# Editing a minibinder against a Nudix hydrolase domain protein

The target is a Nudix hydrolase domain-containing protein from Pseudomonadota.

Target sequence: MRRPMTLGVRGVVVNGEGRVLLLRHTYTPGWHFPGGGVEKGETCPLALLRELSEEAGVETSAADLRLVSAHANHGFFPNDHVLVYRIDRWTPGTPTQRGEIAETGLFDPLVPPEGVSAGTRRRLGELFGGQPVSDRW

Starting binder sequence: DLDDEDVDSFVDYLKGYSGDELIAVAKEVAAYFKDDDPETYKFFIDRIAAAKGNKDELLKIIYDALRAFHQ

Backbone model:
């Protein structure tokens, strides 16, 4: 029997000062990257462009999405994987999912906010703190 | 990640469960956070207790927790 697999995408959005965009949703505590699930018929870059625009008002192009890592995520649904993209070129726009986003901010990636999620903290350490890249989220 | 449609479909499937069965599912979903994100784990465990077996509240807790995976 074949098992379905799911994919998520996360965007590490970096501004000109080297700060990283993080957000909190209204329905859970914790700071994390913008992103979400890849829908049927969608490519990973298209899914991330959609989530960046909707959640954070980050406008960019597929050419500016740099795939940096992929991680297995063990949880209630054991066949999930998350792709991490870095974005250095982008412009601000207007997010459309305002009802689900409690807060956004730009943070020093080496001094993330209190309550940053463990998966997000690990990725920040890998991308900015010199830690080896894990194959797990 | 589960997309919103996948989460919606799973929650719809759970609407046939009893309150006790939904409590068990909600605790199992919340356990994802237990080791890595204990504050988030506590947040959902406290909500489960506060629901007092209300099925609509338990379904919402499961919905929120599933959407919070991979953060």
């Amino acid at each position: 029997m074949r098992r379905p697999m799911t994919l998520g995408v996360r965007g590490v959005v970096v501004n000109g000062e080297g700060r990283v965009l993080l957000l909190r949703h209204t329905y859970t505590p914790g700071w994390h990257f913008p992103g979400g699930g890849v829908e049927k018929g969608e490519t990973c870059p298209l899914a991330l462009l959609r989530e960046l625009s909707e959640e954070a008002g980050v406008e960019t192009s597929a050419a500016d999405l740099r795939l940096v890592s992929a991680h297995a995520n063990h949880g209630f649904f054991p066949n999930d994987h998350v792709l991490v993209y870095r974005i250095d070129r982008w412009t601000p726009g207007t997010p459309t999912q305002r009802g689900e986003i409690a807060e956004t901010g730009l943070f020093d990636p080496l001094v993330p906010p209190e309550g940053v999620s463990a998966g997000t903290r690990r990725r920040l350490g890998e991308l900015f703190g010199g830690q080896p890249v894990s194959d797990r989220w | 990640d589960l997309d919103d449609e996948d989460v919606d479909s799973f929650v719809d499937y759970l609407k046939g469960y009893s309150g006790d069965e939904l409590i068990a599912v909600a605790k199992e979903v919340a356990a994802y956070f237990k080791d890595d994100d204990p504050e988030t784990y506590k947040f959902f465990i406290d909500r489960i207790a506060a629901a007092k077996g209300n099925k609509d509240e338990l379904l919402k807790i499961i919905y929120d927790a599933l959407r919070a995976f991979h953060q």

All structures and binding changes described here are computed by a model, and none is measured.

## The binder's loops and the target's aromatic residues

Binder Asp37 rests against target Ser117 and hydrogen-bonds to the backbone of target Ala118. What does lengthening it with Asp37Glu do?

Result: Predicted binding is about the same, and the starting design remains the running best. Glutamate keeps both contacts, suggesting that either acid can reach this backbone.

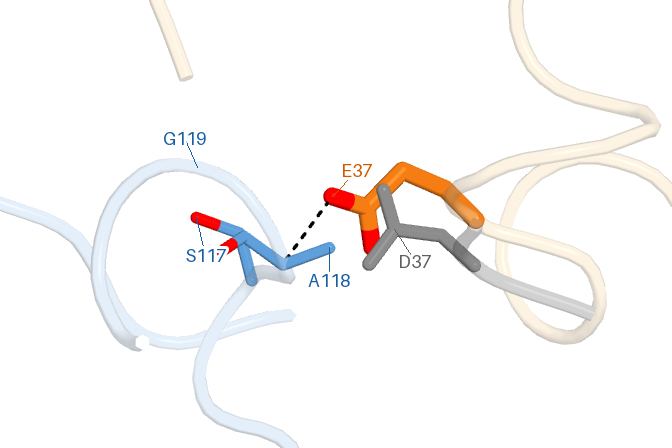
Asp37Glu beside target Ser117, Ala118 and Gly119, with the old side chain gray, the new one orange and target residues blue. Here and below, any dashes link polar atoms that lie close in one sampled model; the text follows the consensus of the predictions, so the two can differ.

Binder Asp1 touches target Gly8, Gly36 and Gly37 and forms a salt bridge with Arg10. Its backbone bonds to target Asp80, a nearby like charge. How does the charge reversal Asp1Arg fare?

Result: Little change is predicted, so the edit is left out. Arginine touches only target Gly36. Relief of repulsion from Asp80 may offset the lost salt bridge.

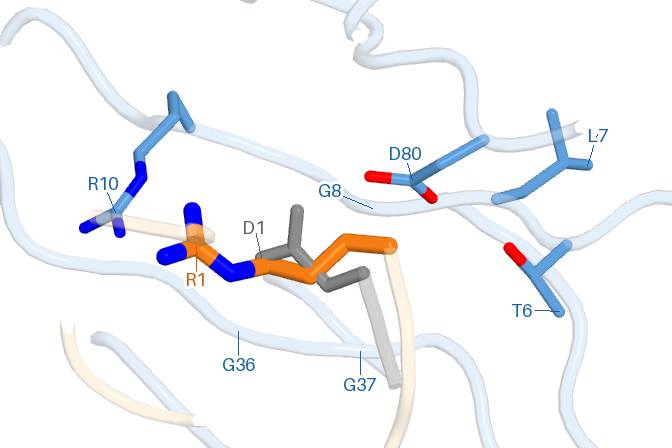
Asp1Arg near target Arg10, Gly36, Gly37 and Asp80.

In binder helix 4, Asp64 lies against target Tyr27. Does the hydrophobic edit Asp64Leu suit that ring?

Result: The edit is expected to hurt and is dropped. Leucine still meets Tyr27, but binder Arg67 loses both that ring and its salt bridge to target Glu100. Asp64 may help hold the arginine in position from one helical turn away.

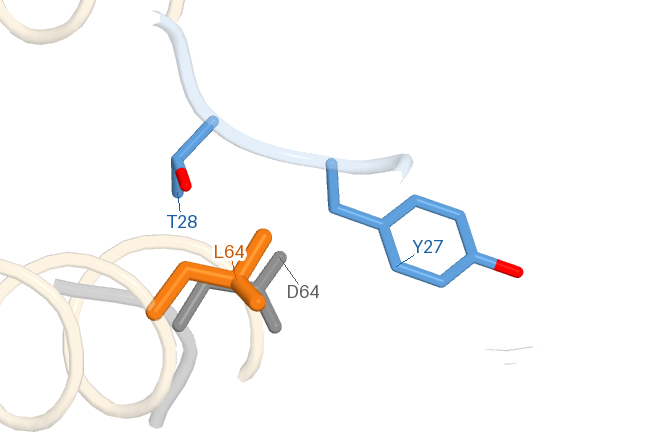
Asp64Leu beside target Tyr27 and Thr28.

On the same helix, Leu66 presses against target Phe77. What happens with the larger side chain of Leu66Trp?

Result: A predicted loss, so leucine stays. Tryptophan meets target Pro78 instead, the binder shifts, and its Asp1 loses the salt bridge to target Arg10. The indole is probably too bulky for the original arrangement.

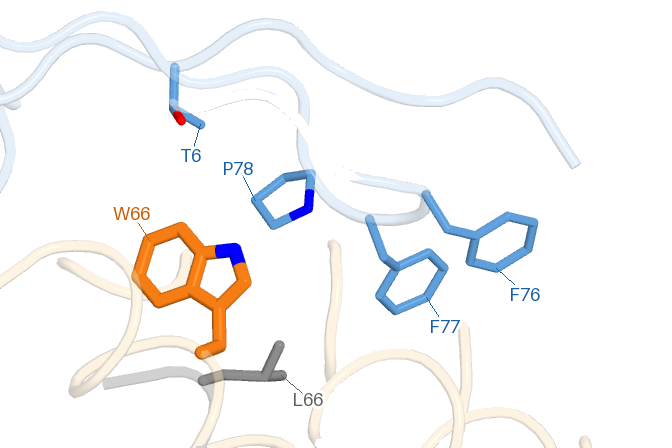
Leu66Trp near target Phe76, Phe77 and Pro78.

In binder helix 1, Leu2 contacts target Phe77, while Asp3 only grazes target Val38, Glu39 and Lys40. What comes of Leu2Phe/Asp3Ser?

Result: The design is predicted to be level with the running best, and neither edit is kept. Phe2 reaches target Thr6, Phe77 and Pro78, and Ser3 meets target Glu39, while binder Asp1 leaves target Gly37. The edits may each matter little, or they may cancel.

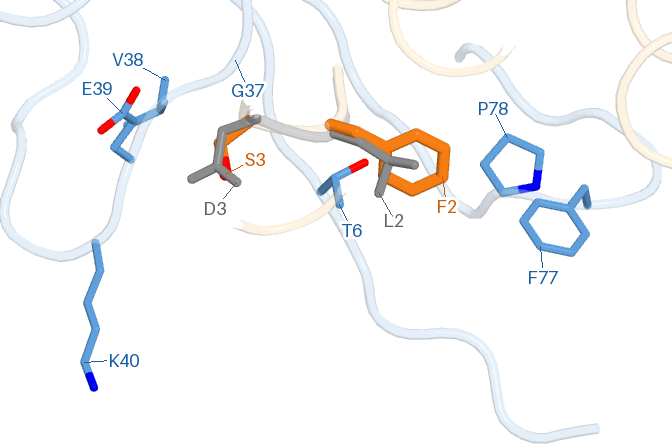
Leu2Phe/Asp3Ser with target Thr6, Glu39, Phe77 and Pro78.

Binder Phe43, in helix 3, sits on target Pro29, and binder Leu66 on target Phe77. How does the interface respond to Phe43Tyr/Leu66Pro?

Result: The predicted loss is large, and both edits are discarded. The model cannot place the binder reliably. Proline lacks the backbone hydrogen that a helix needs, making Leu66Pro a plausible cause, though this design does not separate the two edits.

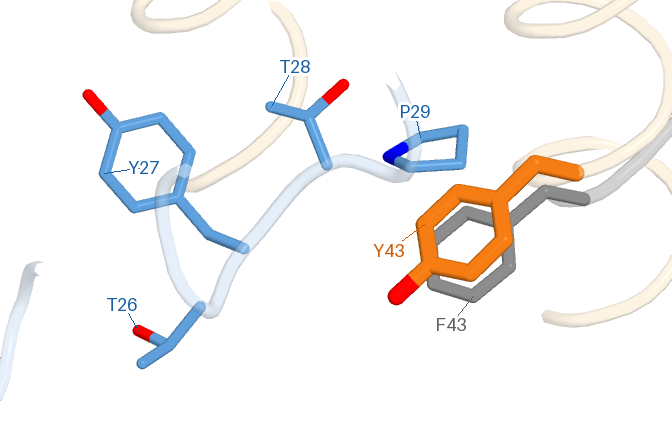
Phe43Tyr beside target Tyr27, Thr28 and Pro29.

Binder Asp1 still pairs with target Arg10 beside the target's glycines. What if Asp1Ser makes it small and neutral?

Result: Binding is expected to hold steady, and the running best is unchanged. Serine gives up the salt bridge, but its backbone bonds to target Asp80 and to the backbone of target Leu7. The charge at this position appears dispensable.

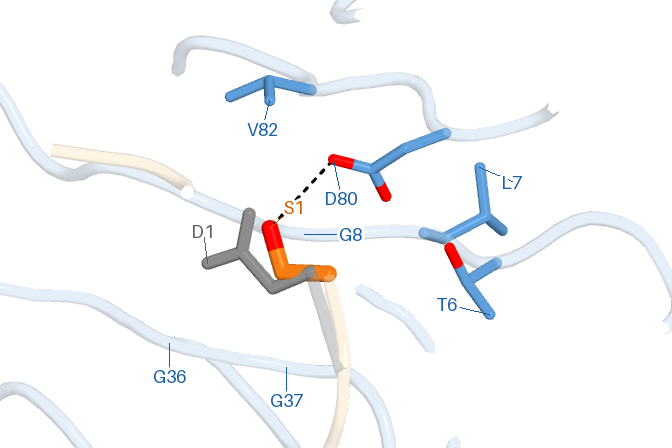
Asp1Ser among target Leu7, Gly8, Gly36, Gly37 and Asp80.

Val29, in binder helix 2, touches target Phe76. How does setting ring against ring with Val29Tyr work out?

Result: The model predicts a loss, so valine remains. Tyrosine contacts Phe76, but binder Phe10 loses that ring and binder Phe44 leaves target Thr28. Although new contacts form elsewhere, the larger side chain seems to displace useful packing.

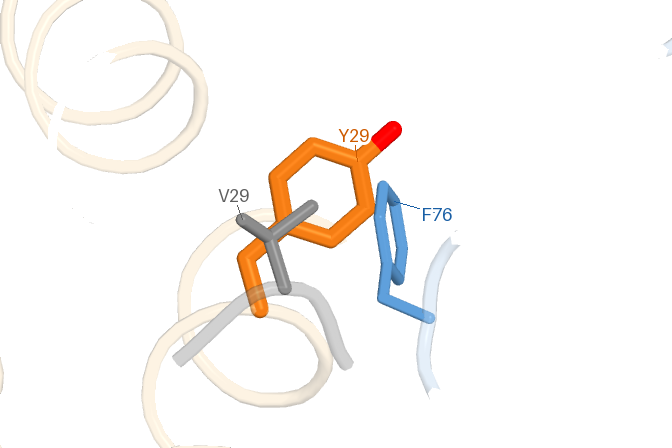
Val29Tyr against target Phe76.

## Around the target loop from Tyr27 to Pro29

Binder Arg67, in helix 4, lies along target Tyr27 and forms a salt bridge with target Glu100. What is the effect of Arg67Pro?

Result: It is expected to hurt badly and is not kept. No dependable bound arrangement emerges. Proline removes the charge and the long side chain and probably distorts the helix, and these effects cannot be told apart.

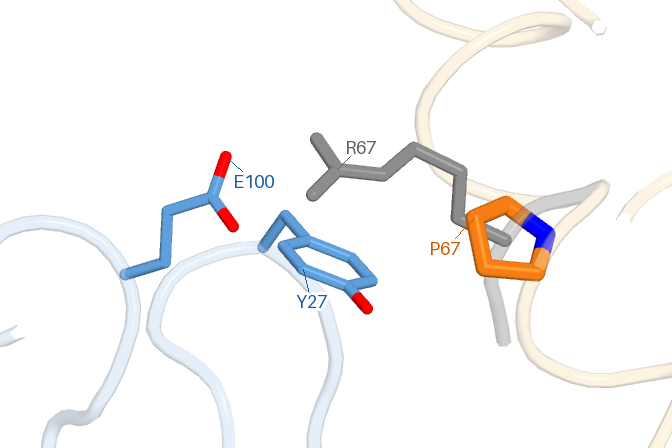
Arg67Pro laid onto the earlier design's pose, with target Tyr27 and Glu100.

Next door, binder Ala68 meets target Thr28. What does the added bulk of Ala68Leu do?

Result: A large predicted loss keeps alanine in place. The binder's position on the target becomes uncertain. Since leucine is comfortable in helices, crowding against the target loop is the likelier explanation.

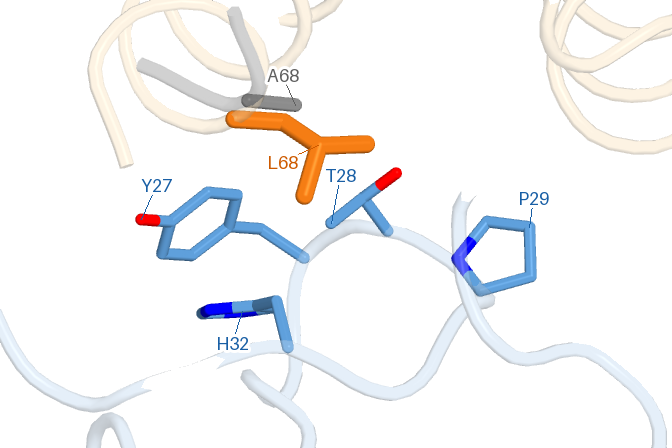
Ala68Leu laid onto the earlier design's pose, with target Tyr27, Thr28, Pro29 and His32.

Thr40, in binder helix 3, rests on target Pro29. Does trading its hydroxyl for a methyl group with Thr40Val matter?

Result: The edit brings a predicted gain, and this design becomes the running best. Valine touches the same proline. It is close to threonine in size and shape, so the benefit probably comes from offering a fully nonpolar surface to the proline ring.

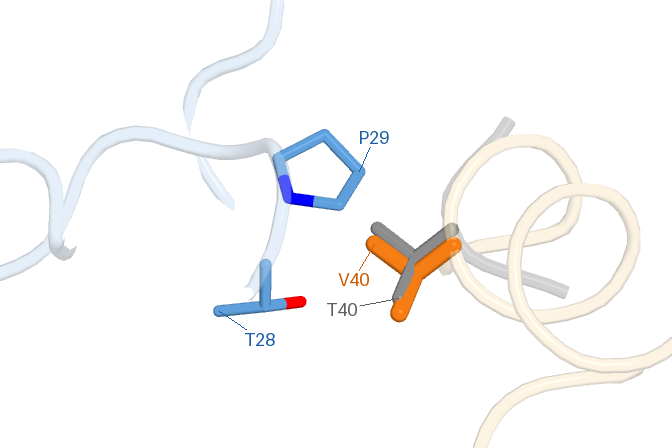
Thr40Val beside target Thr28 and Pro29.

## The Phe76 and Phe77 patch and the binder's middle helices

In the running best, binder Phe69 of helix 4 contacts target Phe77. How does the smaller side chain of Phe69Leu compare?

Result: The edit is expected to help and joins Thr40Val in the running best. Leucine lies against target Phe76. Binder Tyr32 also gains contact with that ring while losing its hydrogen bond to target Asn73. Less bulk may let the neighbouring side chains settle more closely.

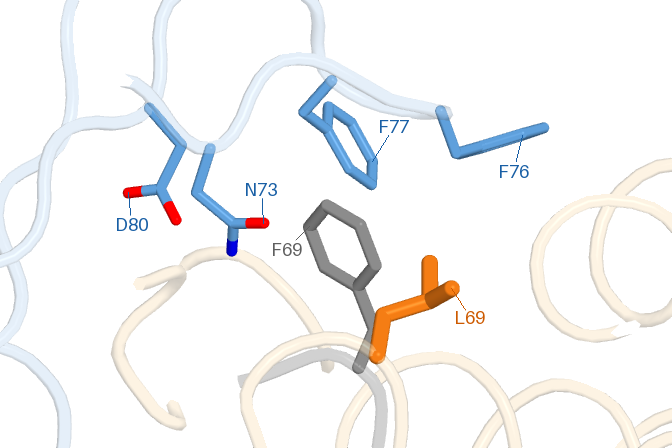
Phe69Leu near target Asn73, Phe76, Phe77 and Asp80.

Binder Asp3 now sits against target Glu39. What follows from Asp3Tyr?

Result: A predicted gain makes this design the running best. Tyrosine meets target Thr6 and Phe77, binder Asp6 also reaches Phe77, and binder Leu2 meets target Lys40. Covering the aromatic patch and removing an acid from beside Glu39 probably both contribute. The gain comes even though binder Asp1 loses its salt bridge to target Arg10.

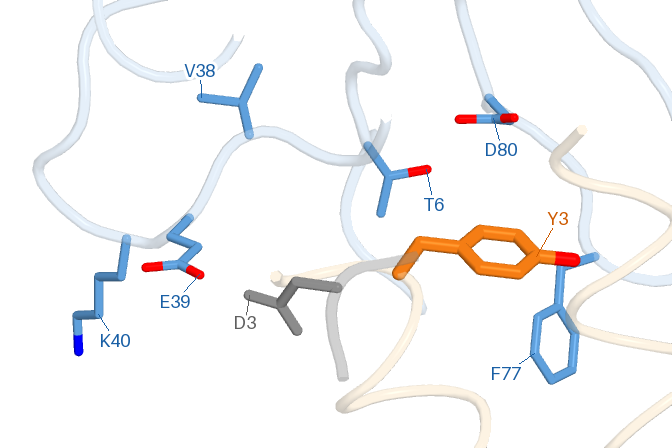
Asp3Tyr with target Thr6, Glu39, Lys40 and Phe77.

Asp36, in binder helix 2, touches target Ala118 and forms a salt bridge with target Arg122, while binder Val40 rests on target Pro29. How does Asp36Ser/Val40Leu fare?

Result: The pair is expected to hurt greatly, and neither edit carries forward. The model finds no convincing placement for the binder. Serine cannot make the salt bridge and leucine may crowd the proline, so either or both could be responsible.

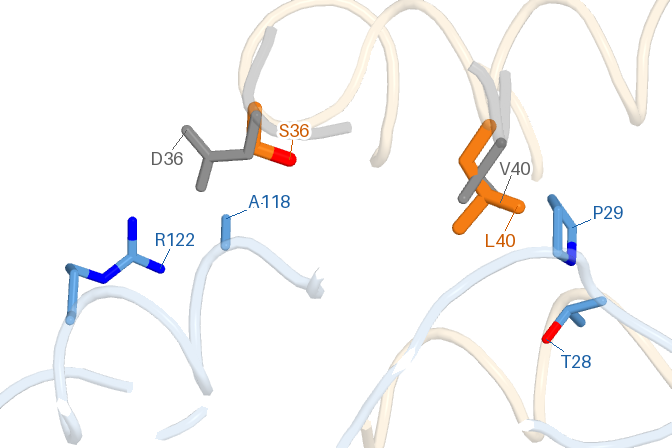
Asp36Ser/Val40Leu with target Thr28, Pro29, Ala118 and Arg122.

## The binder's ends and outer surface

Binder Asp1 now touches target Gly37 and bonds to its backbone, and Phe44 in binder helix 3 lies on target Thr28. What does Asp1Ser/Phe44Tyr change?

Result: Next to nothing in predicted binding, so the running best stands. Ser1 still touches Gly37, and Tyr44 hydrogen-bonds to Thr28. The new bond may merely make up for interactions lost elsewhere or with water.

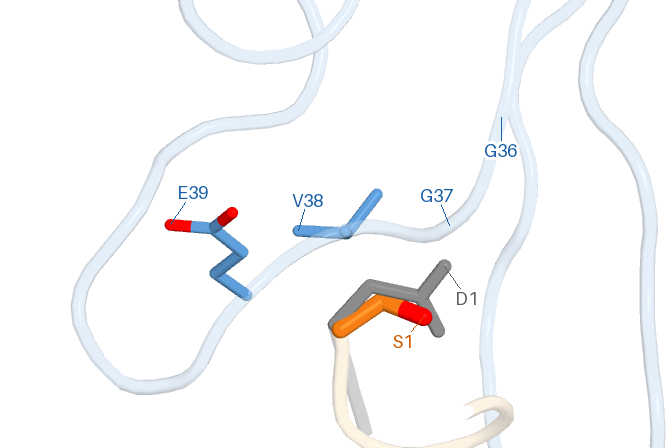
Asp1Ser beside target Gly36, Gly37, Val38 and Glu39.

At the binder's other end, Gln71 hydrogen-bonds to target Arg10 and Tyr27 and lies against target His25 and His32. With binder Asp1 still on target Gly37, what does Asp1Ser/Gln71Leu do?

Result: The model predicts a gain, and both edits enter the running best. Ser1 touches target Gly37 and Glu39, while Leu71 nestles against target His25, Tyr27 and His32. These rings may suit a hydrophobic partner more than an amide. Earlier designs with Asp1Ser show little change, which points toward Gln71Leu, but that edit is never tested alone.

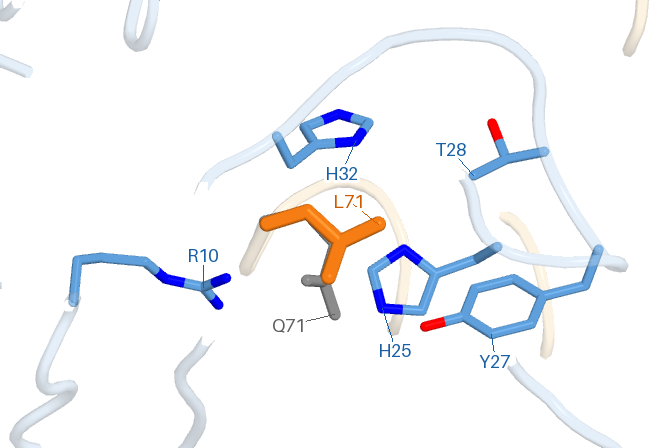
Gln71Leu among target Arg10, His25, Tyr27 and His32.

Asp20, in binder helix 2, has no consistent contact with the target. Does Asp20Glu make a difference?

Result: No appreciable change is predicted, and aspartate stays. Glutamate makes no lasting contact either, which fits a conservative edit away from the interface.

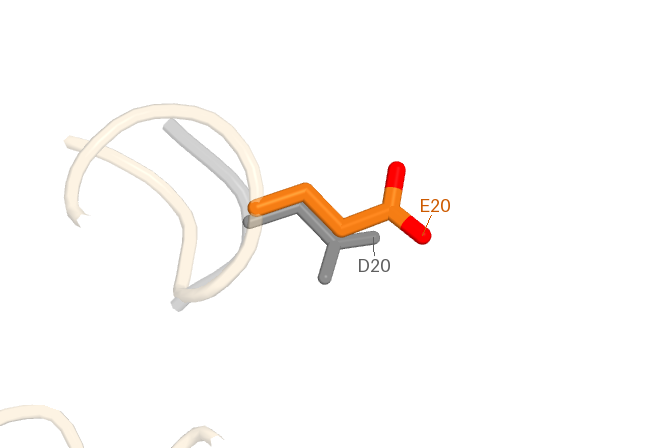
Asp20Glu, with no target residue close enough to be drawn.

Binder Ser1 lies against target Gly37 and Glu39. What happens when Ser1Arg brings a positive charge near that acid?

Result: The edit is expected to hurt, so serine is retained. Arginine touches Glu39 without forming a salt bridge and leaves Gly37. Binder Leu2 loses its backbone bond to target Val38, and binder Val7 leaves target Phe77. Since arginine is tolerated here in the starting design, its cost probably depends on how the edited binder seats its first helix.

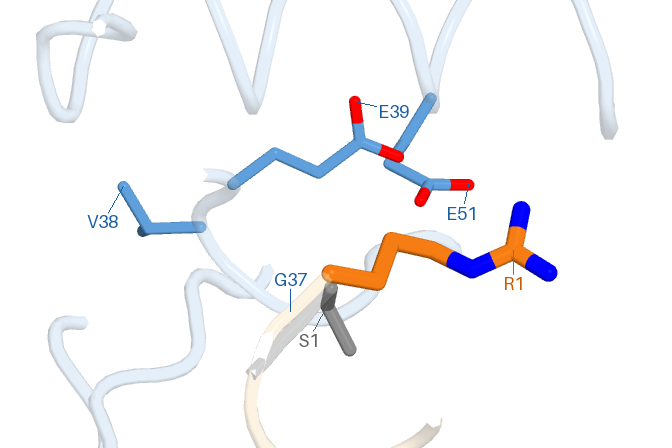
Ser1Arg near target Gly37, Val38, Glu39 and Glu51.

## The whole interface

The best design overall carries Asp1Ser/Asp3Tyr/Thr40Val/Phe69Leu/Gln71Leu. It shows a large predicted gain over the start, and its interface is modelled with confidence.

Its sequence: SLYDEDVDSFVDYLKGYSGDELIAVAKEVAAYFKDDDPEVYKFFIDRIAAAKGNKDELLKIIYDALRALHL

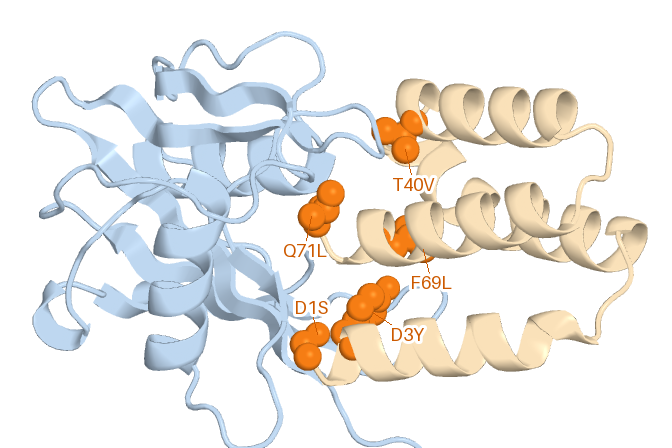
The whole final complex, with the target pale blue, the binder pale orange and side chains that differ from the start as orange spheres.

The predictions favor well-fitted nonpolar contact at three parts of the target. Its Phe76 and Phe77 are covered by binder residues including Tyr3, Val7, Phe10, Val29, Tyr32 and Leu66, with tyrosine preferred to aspartate at position 3 and leucine to phenylalanine at nearby position 69. Target Thr28 and Pro29 take binder Phe43 and Phe44, a compact valine at 40 and a small alanine at 68. The rings of target His25, Tyr27 and His32 appear to suit leucine at binder position 71.

Around these patches, the best design keeps salt bridges from binder Asp6, Asp36 and Arg67 to target Arg3, Arg122 and Glu100, respectively, and hydrogen bonds from binder His70 to target Arg10 and Asp80. On the binder, aspartate is favored over leucine at 64, either acid serves at 37, and a small serine is enough at 1.

The predictions disfavor proline in helix 4, extra bulk at binder positions 29, 66 and 68, removing the acid at 36 while enlarging 40, and arginine at 1 once the other edits are in place. They favor hydrophobic side chains sized to the available space, carried on intact helices.